Q: The target is phosphopantetheine adenylyltransferase from Nocardioidaceae: MRRAACPGSFDPVTNGHIDIIGRAALLFDEVVVAVGVNKSKSRLFSADERIEMLTEAVRPYDNVVVDGFQGLLTDFCQKRDIVAIVKGLRAVSDFDYELQMAQMNSSLAPIETVFVPTSPEYSFLASSLVKEVATFGGDVSKLVPPHVLERLTARLAERS

The starting design is a 91-residue minibinder: MYKIFVKLVKKYAYKFGKKVEKIEKKYSGDEKKIEKKARKEMEKTLKKFYKEYKKEVKKVKDKKEKKGLSGKEALKFAKMFIEYNFFNYDF

Predicted starting complex, target first:
Amino acid sequence: MRRAACPGSFDPVTNGHIDIIGRAALLFDEVVVAVGVNKSKSRLFSADERIEMLTEAVRPYDNVVVDGFQGLLTDFCQKRDIVAIVKGLRAVSDFDYELQMAQMNSSLAPIETVFVPTSPEYSFLASSLVKEVATFGGDVSKLVPPHVLERLTARLAERS
Amino acid sequence: MYKIFVKLVKKYAYKFGKKVEKIEKKYSGDEKKIEKKARKEMEKTLKKFYKEYKKEVKKVKDKKEKKGLSGKEALKFAKMFIEYNFFNYDF
Repeated sequence: MRRAACPGSFDPVTNGHIDIIGRAALLFDEVVVAVGVNKSKSRLFSADERIEMLTEAVRPYDNVVVDGFQGLLTDFCQKRDIVAIVKGLRAVSDFDYELQMAQMNSSLAPIETVFVPTSPEYSFLASSLVKEVATFGGDVSKLVPPHVLERLTARLAERS
Repeated sequence: MYKIFVKLVKKYAYKFGKKVEKIEKKYSGDEKKIEKKARKEMEKTLKKFYKEYKKEVKKVKDKKEKKGLSGKEALKFAKMFIEYNFFNYDF
């Protein structure tokens, strides 16, 4: 049995994240979407809200579960017998940074990192871009699931 | 020298994690204050890491084991690793 983690803040989850999670679900027997729940950085959505939106987004995959983690990602992985971390690489990703984190993680635990190139349509997509574009009135309907779009639109109207 | 780096990063990342948990409980409901306090605590943690790292590197007798990260490089990577795990960059 091979279990993988897809880590992130998912604030909110984007179609780019879902693309990577779905590809991990084809490569591994089980995928845990590992949601960072540390409050050391303020978020647009609470941990519960992010987990709820993710759970709905990944419902079509029968081998994907969503779980929150605090502290070291490698500890979370070891407790759950996770052998691989799957990350998307985008056109704007800092590969040197990602490589260094992967190397550090493998030094702490027997956990490999697998990089998957993002689909071309999501090459520049990140939660921060979605939030920025939507804040200035841009259309992000193609970048997030409909239920996420609804939540995002409502949340930004509250803060305006 | 990489063994020293990994050991100390793990040690101080765990210490930082415990401090963050206390900050989150103490200032529950004030996310901006939690973030500010957590970042300040990270800087304190990194200063302690740096001091101990330099001390432990000086103890290394094996010339081959001394090869690797300078104190400044080690500090940079320790900061990156703590931020990666506790401040959750957009993955």

How does it sit on the target?

A: Binder helices 1 and 4 cover a largely hydrophobic target patch formed by L72, Y97, M101, M104 and L108. Helix 2 meets the target's K39–S42 loop, and the binder's tail reaches target P7 and G8. Every structure and effect on binding described here comes from computation, not experiment.

Q: Tell me if the first trial, V6W+E31A+F86I, compromises binding.

A: Yes, predicted binding is severely compromised, so the start remains the working design. Binder V6 originally rests against target M104 and S107, and binder F86 against target G71 and L72, while E31 makes little contact. The variant cannot be placed reliably, leaving the responsible replacement unknown.

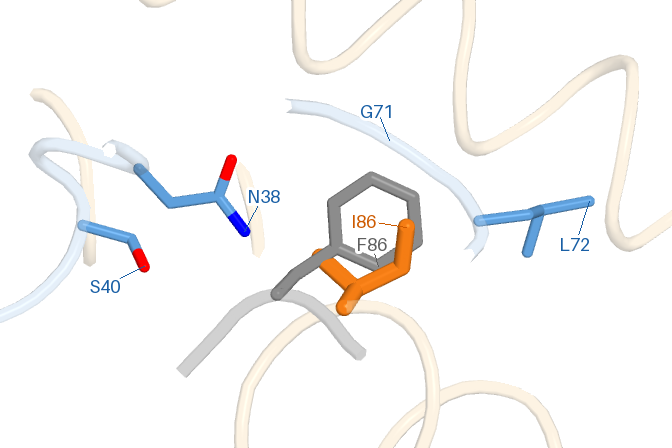
F86I near target N38, S40, G71 and L72, with the old side chain gray, the new one orange and target residues blue. These views use one predicted model apiece and draw its polar contacts as dashes; the text counts only contacts that most of the models share.

Q: Could Y84E+F91R cost the binder some of its grip?

A: No, the modelled grip tightens, and this becomes the working design. E84 gives up tyrosine's hydrogen bond to target N105, but its carboxylate forms a salt bridge with target K87 and a hydrogen bond with Y97. Position 91 leaves target P7, G8 and K87 to lie against Y97. Charge pairing plausibly helps, though neither replacement is tested alone.

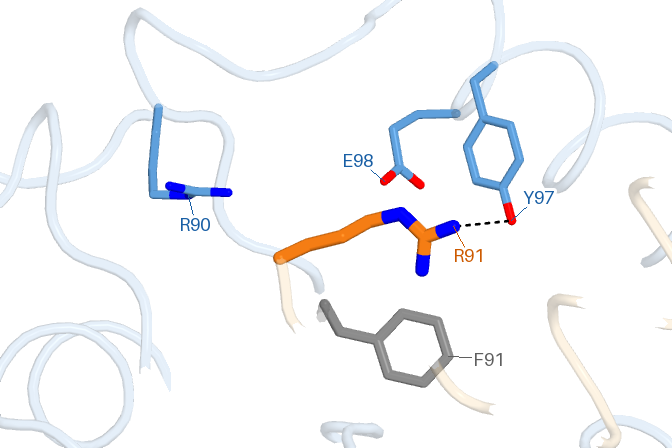
F91R near target R90, Y97 and E98, with the old binder laid onto the new pose.

Q: Can you tell me whether E24S+I34Q damages the interface?

A: Yes, binding is predicted to suffer. Both original residues pack against target K39; serine offers only a hydrogen bond, and glutamine hardly reaches it. Binder F86 also loses its backbone hydrogen bond to target S40, suggesting a looser hold on this loop.

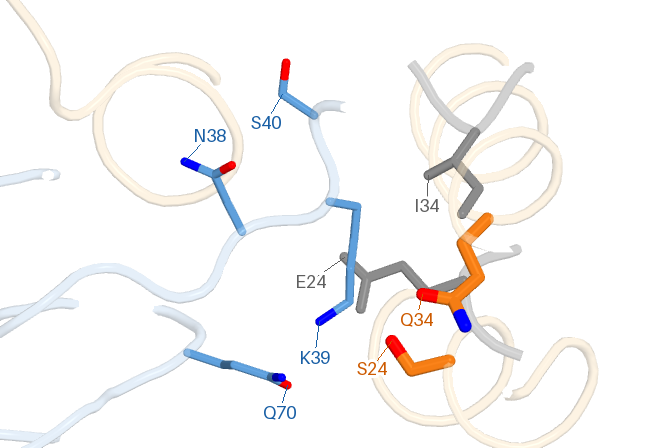
E24S+I34Q beside target N38, K39, S40 and Q70.

Q: True or false: V9L+G17Q+F77L makes a weaker binder.

A: False, it is predicted to be stronger, and all three join the working design. L77 keeps phenylalanine's contacts with target Q100 and M104, though not M101. L9 touches target M104 less than valine does, and Q17 only grazes target G71 and L72. The gain may be indirect, since binder A13, M80 and Y89 now meet target L72, Q100 and G8, respectively.

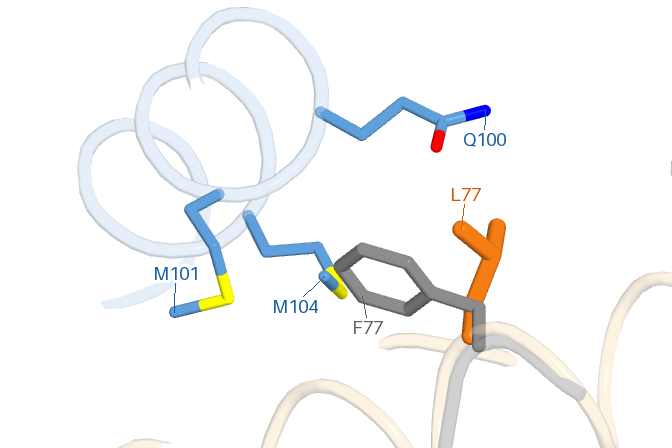
F77L beside target Q100, M101 and M104.

Q: How does F87R+Y89Q+R91M compare with the working design?

A: It is expected to underperform. R87 trades packing on target S40 for a probably repulsive position near target K41. Q89 loses the ring's contacts with target G8 and F69. M91 reaches target P7, but cannot keep the salt bridge that arginine makes to target D94 in the working design.

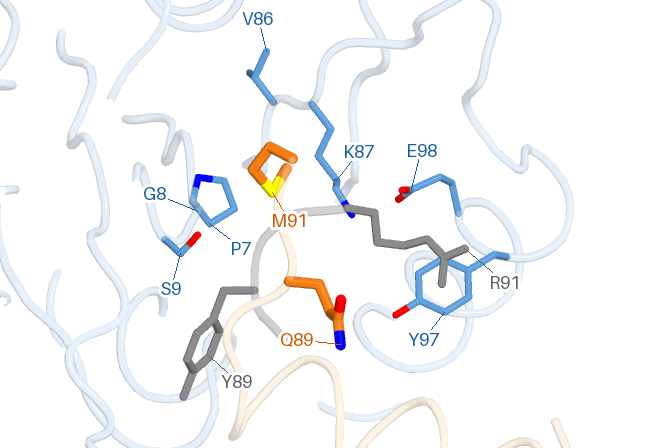
Y89Q+R91M among target P7, G8, S9, K87 and Y97.

Q: Tell me if E35W+N85V+F86N compromises binding.

A: Yes, heavily, according to the prediction. W35 keeps glutamate's contacts with target S40 and K41. However, valine cannot make N85's side-chain hydrogen bond to the backbone of target L73, and polar N86 leaves target G71 and L72. Binder E84 also loses its salt bridge. Any of these losses could contribute.

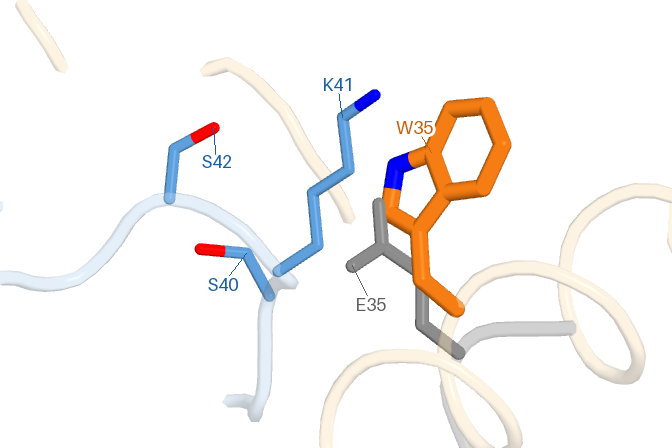
E35W beside target S40, K41 and S42.

Q: Could K10S+F81M cost the binder some grip?

A: Yes, the computed grip loosens sharply. Methionine retains F81's hydrophobic partners, but short S10 loses lysine's packing against target L108. Binder Y14 also parts from target L72 and D75, so the trouble may lie in how helix 1 sits.

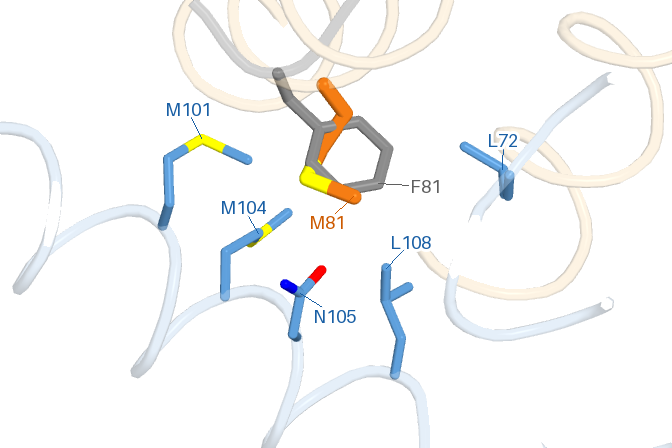
F81M among target L72, M101, M104, N105 and L108.

Q: Would L9V+Q17G+E84Y damage the interface?

A: Yes, these reversions are expected to hurt binding. V9 regains packing on target M104, while G17 has no stable contact. Y84 recovers its hydrogen bond to target N105 at the expense of the bonds to K87 and Y97. That fits a preference for glutamate here without isolating it.

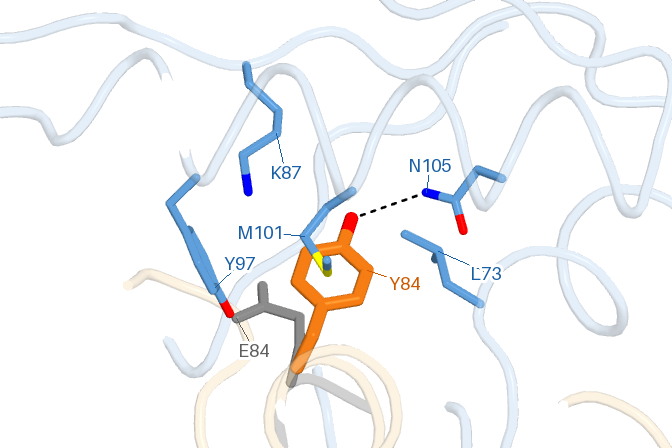
E84Y among target L73, K87, Y97, M101 and N105.

Q: True or false: Y2H+L9I+F86A weakens the binder.

A: True, predicted binding weakens. H2 gains a hydrogen bond to target S107, and position 9 stays peripheral. A86 keeps the backbone hydrogen bond to target S40, but has no ring to cover G71 and L72. That gap, or the accompanying loss of binder E84's salt bridge, may explain the decline.

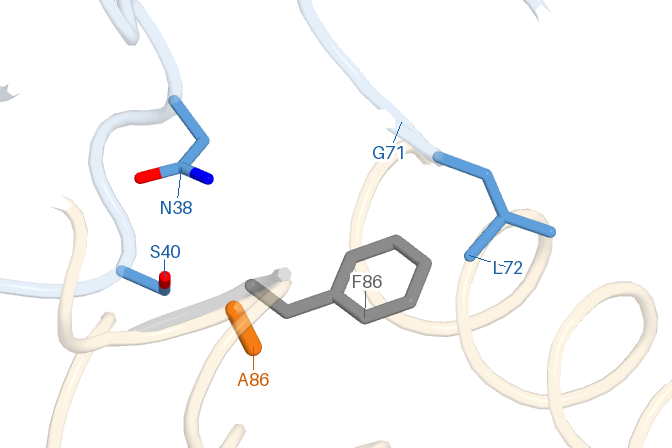
F86A beside target N38, S40, G71 and L72.

Q: Evaluate I34S+F81I+F87Q against the working design.

A: It is predicted to fall far short. Polar S34 and Q87 both give up packing on target S40, although Q87's backbone bonds to target R43. I81 keeps target M101, M104 and L108 but misses L72, and binder Y14 again loses target L72 and D75. Several parts of the interface seem to loosen together.

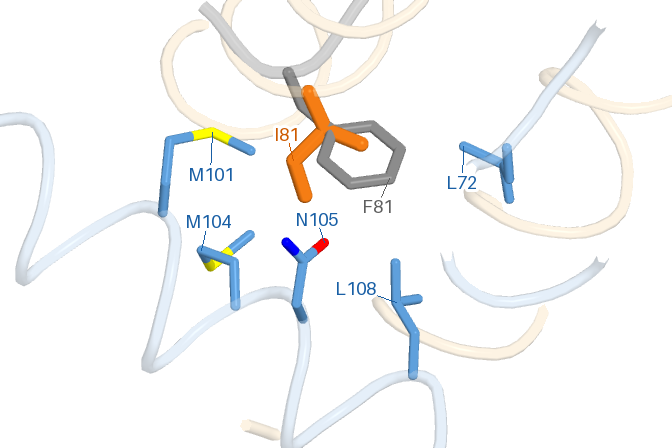
F81I among target L72, M101, M104, N105 and L108.

Q: Tell me if Y14H+E31P+Y89P compromises binding.

A: No, predicted binding is about the same, and the working design stays. Histidine preserves tyrosine's contact with target L72 and hydrogen bond to D75, suggesting that either polar ring can serve. P89 loses target G8 and F69, perhaps offset by P31 settling against target S42.

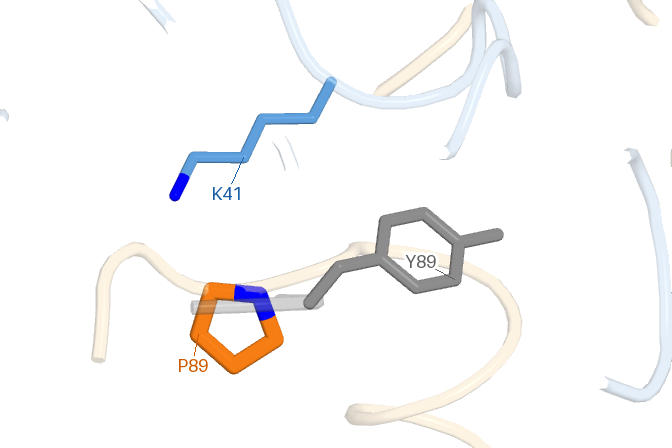
Y89P near target K41, with the old binder laid onto the new pose.

Q: Could L77R+F81Y+E84V loosen the grip?

A: Yes, the modelled grip loosens. R77 swaps leucine's packing for a hydrogen bond to target Q100, and Y81 bonds to target N105 but leaves L72. V84 still touches target Y97 and M101 but cannot pair with K87. The new hydrogen bonds apparently do not repay those losses.

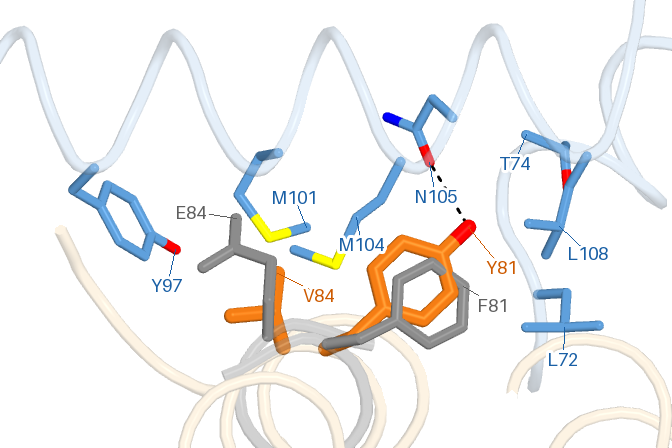
F81Y+E84V among target L72, Y97, M101, M104, N105 and L108.

Q: Can you say whether A38L+L77E+N88E damages the interface?

A: Yes, binding is expected to suffer greatly. L38 finds no lasting partner where alanine grazes target S40, while E88 moves against target K41. E77 largely loses target Q100 and M104, and binder E24 and E35 lose packing on target K39 and S40. A charge may suit the M104 surface poorly, though the loop changes could also matter.

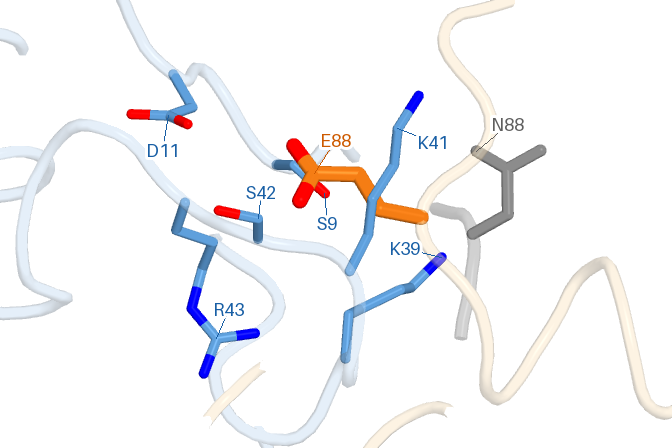
N88E near target S9, D11, K39, K41, S42 and R43.

Q: True or false: K7R+Q17G+L77Y makes a weaker binder.

A: True, it is computed to be weaker. Position 7 stays off the target, and G17 loses only glancing contacts. Y77 keeps leucine's partners and adds a hydrogen bond to target Q100, so the contacts do not explain this result.

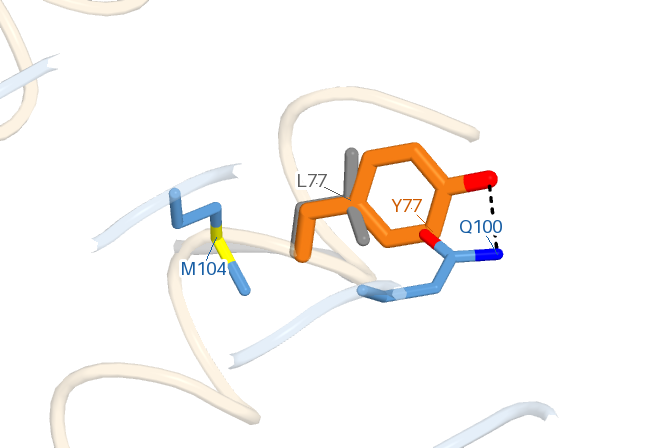
L77Y beside target Q100 and M104.

Q: How does Y14K+F81A+R91E fare against the working design?

A: It underperforms in the prediction. K14 loses target L72 and D75, and small A81 retains only target M104. E91 gives up target Y97 and the salt bridge to D94, whose charge it now shares. Lost rings and reversed charge are both plausible causes.

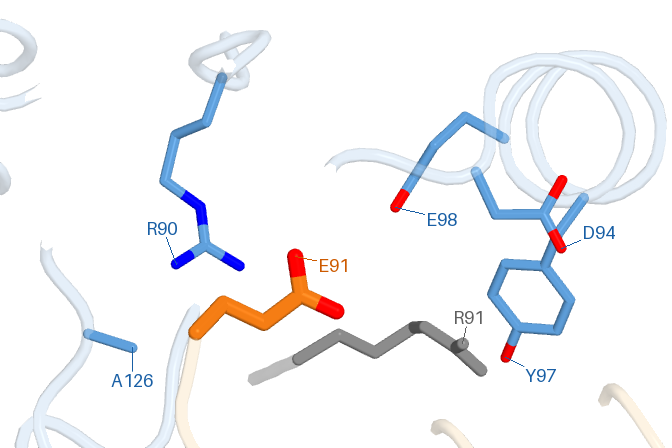
R91E near target R90, D94, Y97, E98 and A126.

Q: Tell me if Q17R+D90Q compromises binding.

A: Yes, predicted binding declines. R17 loses glutamine's faint contact with target G71 and L72. D90 skims target S9, F10 and S127, whereas Q90 skims only S9. Such marginal changes offer no clear explanation.

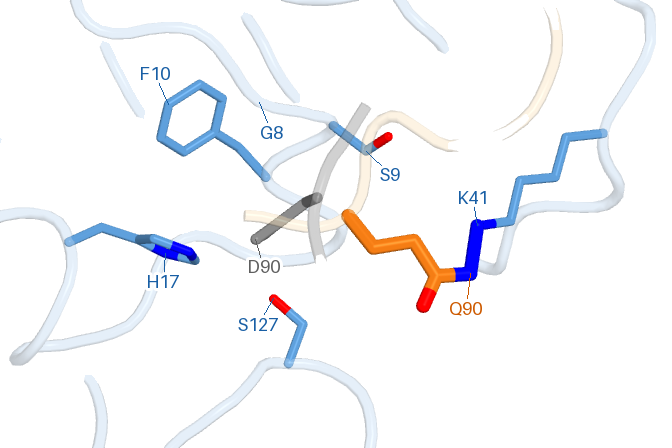
D90Q near target G8, S9, F10, H17, K41 and S127.

Q: Could Q17W+V20D+M80I cost the binder some grip?

A: No, the modelled grip stays much as before, and the replacements are not kept. W17 lies against target Q70 and G71, D20 brushes the target loop around S40, and I80 keeps target Y97 while exchanging Q100 for M101 and M104. Binder A13, E24 and E35 lose some packing, perhaps cancelling the gains.

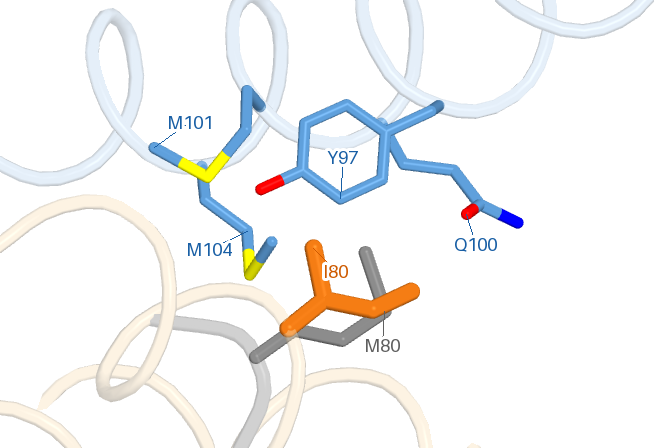
M80I among target Y97, Q100, M101 and M104.

Q: Which design comes out best?

A: The one carrying Y84E+F91R and V9L+G17Q+F77L, which has a confidently modelled interface and is predicted to bind far better than the start: MYKIFVKLLKKYAYKFQKKVEKIEKKYSGDEKKIEKKARKEMEKTLKKFYKEYKKEVKKVKDKKEKKGLSGKEALKLAKMFIEENFFNYDR

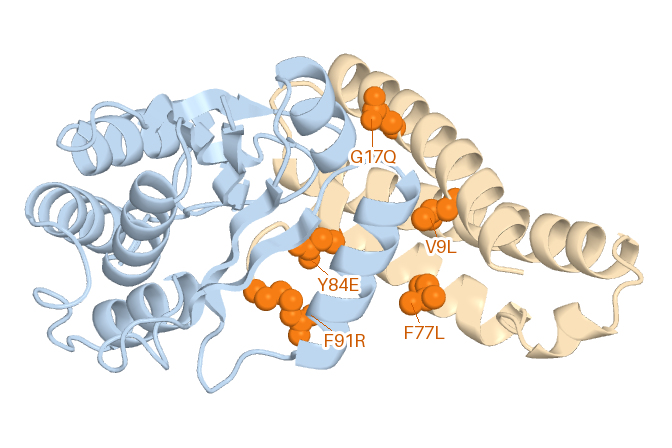
The final complex, with the target pale blue, the binder pale orange and side chains that differ from the start as orange spheres.

Q: What does this target want from a binder?

A: Every trial combines replacements, so individual preferences are inferences. The predictions favor hydrophobic cover in the middle: binder F81 across target L72, M101, M104 and L108, binder F86 over target G71 and L72, and binder L77 beside target M104.

Around that core, they favor complementary charges, with binder E84 facing target K87 and binder R91 facing target D94. They also favor a hydrogen-bonding ring at binder position 14 for target D75, binder N85 for the backbone of target L73, and the packing of binder K10 on target L108 and of binder E24, I34 and F87 on target K39 or S40.

They disfavor designs that remove the rings at binder positions 81 or 86, put a charge at 77, or place positive charge near target K41. An extra hydrogen bond is no dependable substitute for lost packing.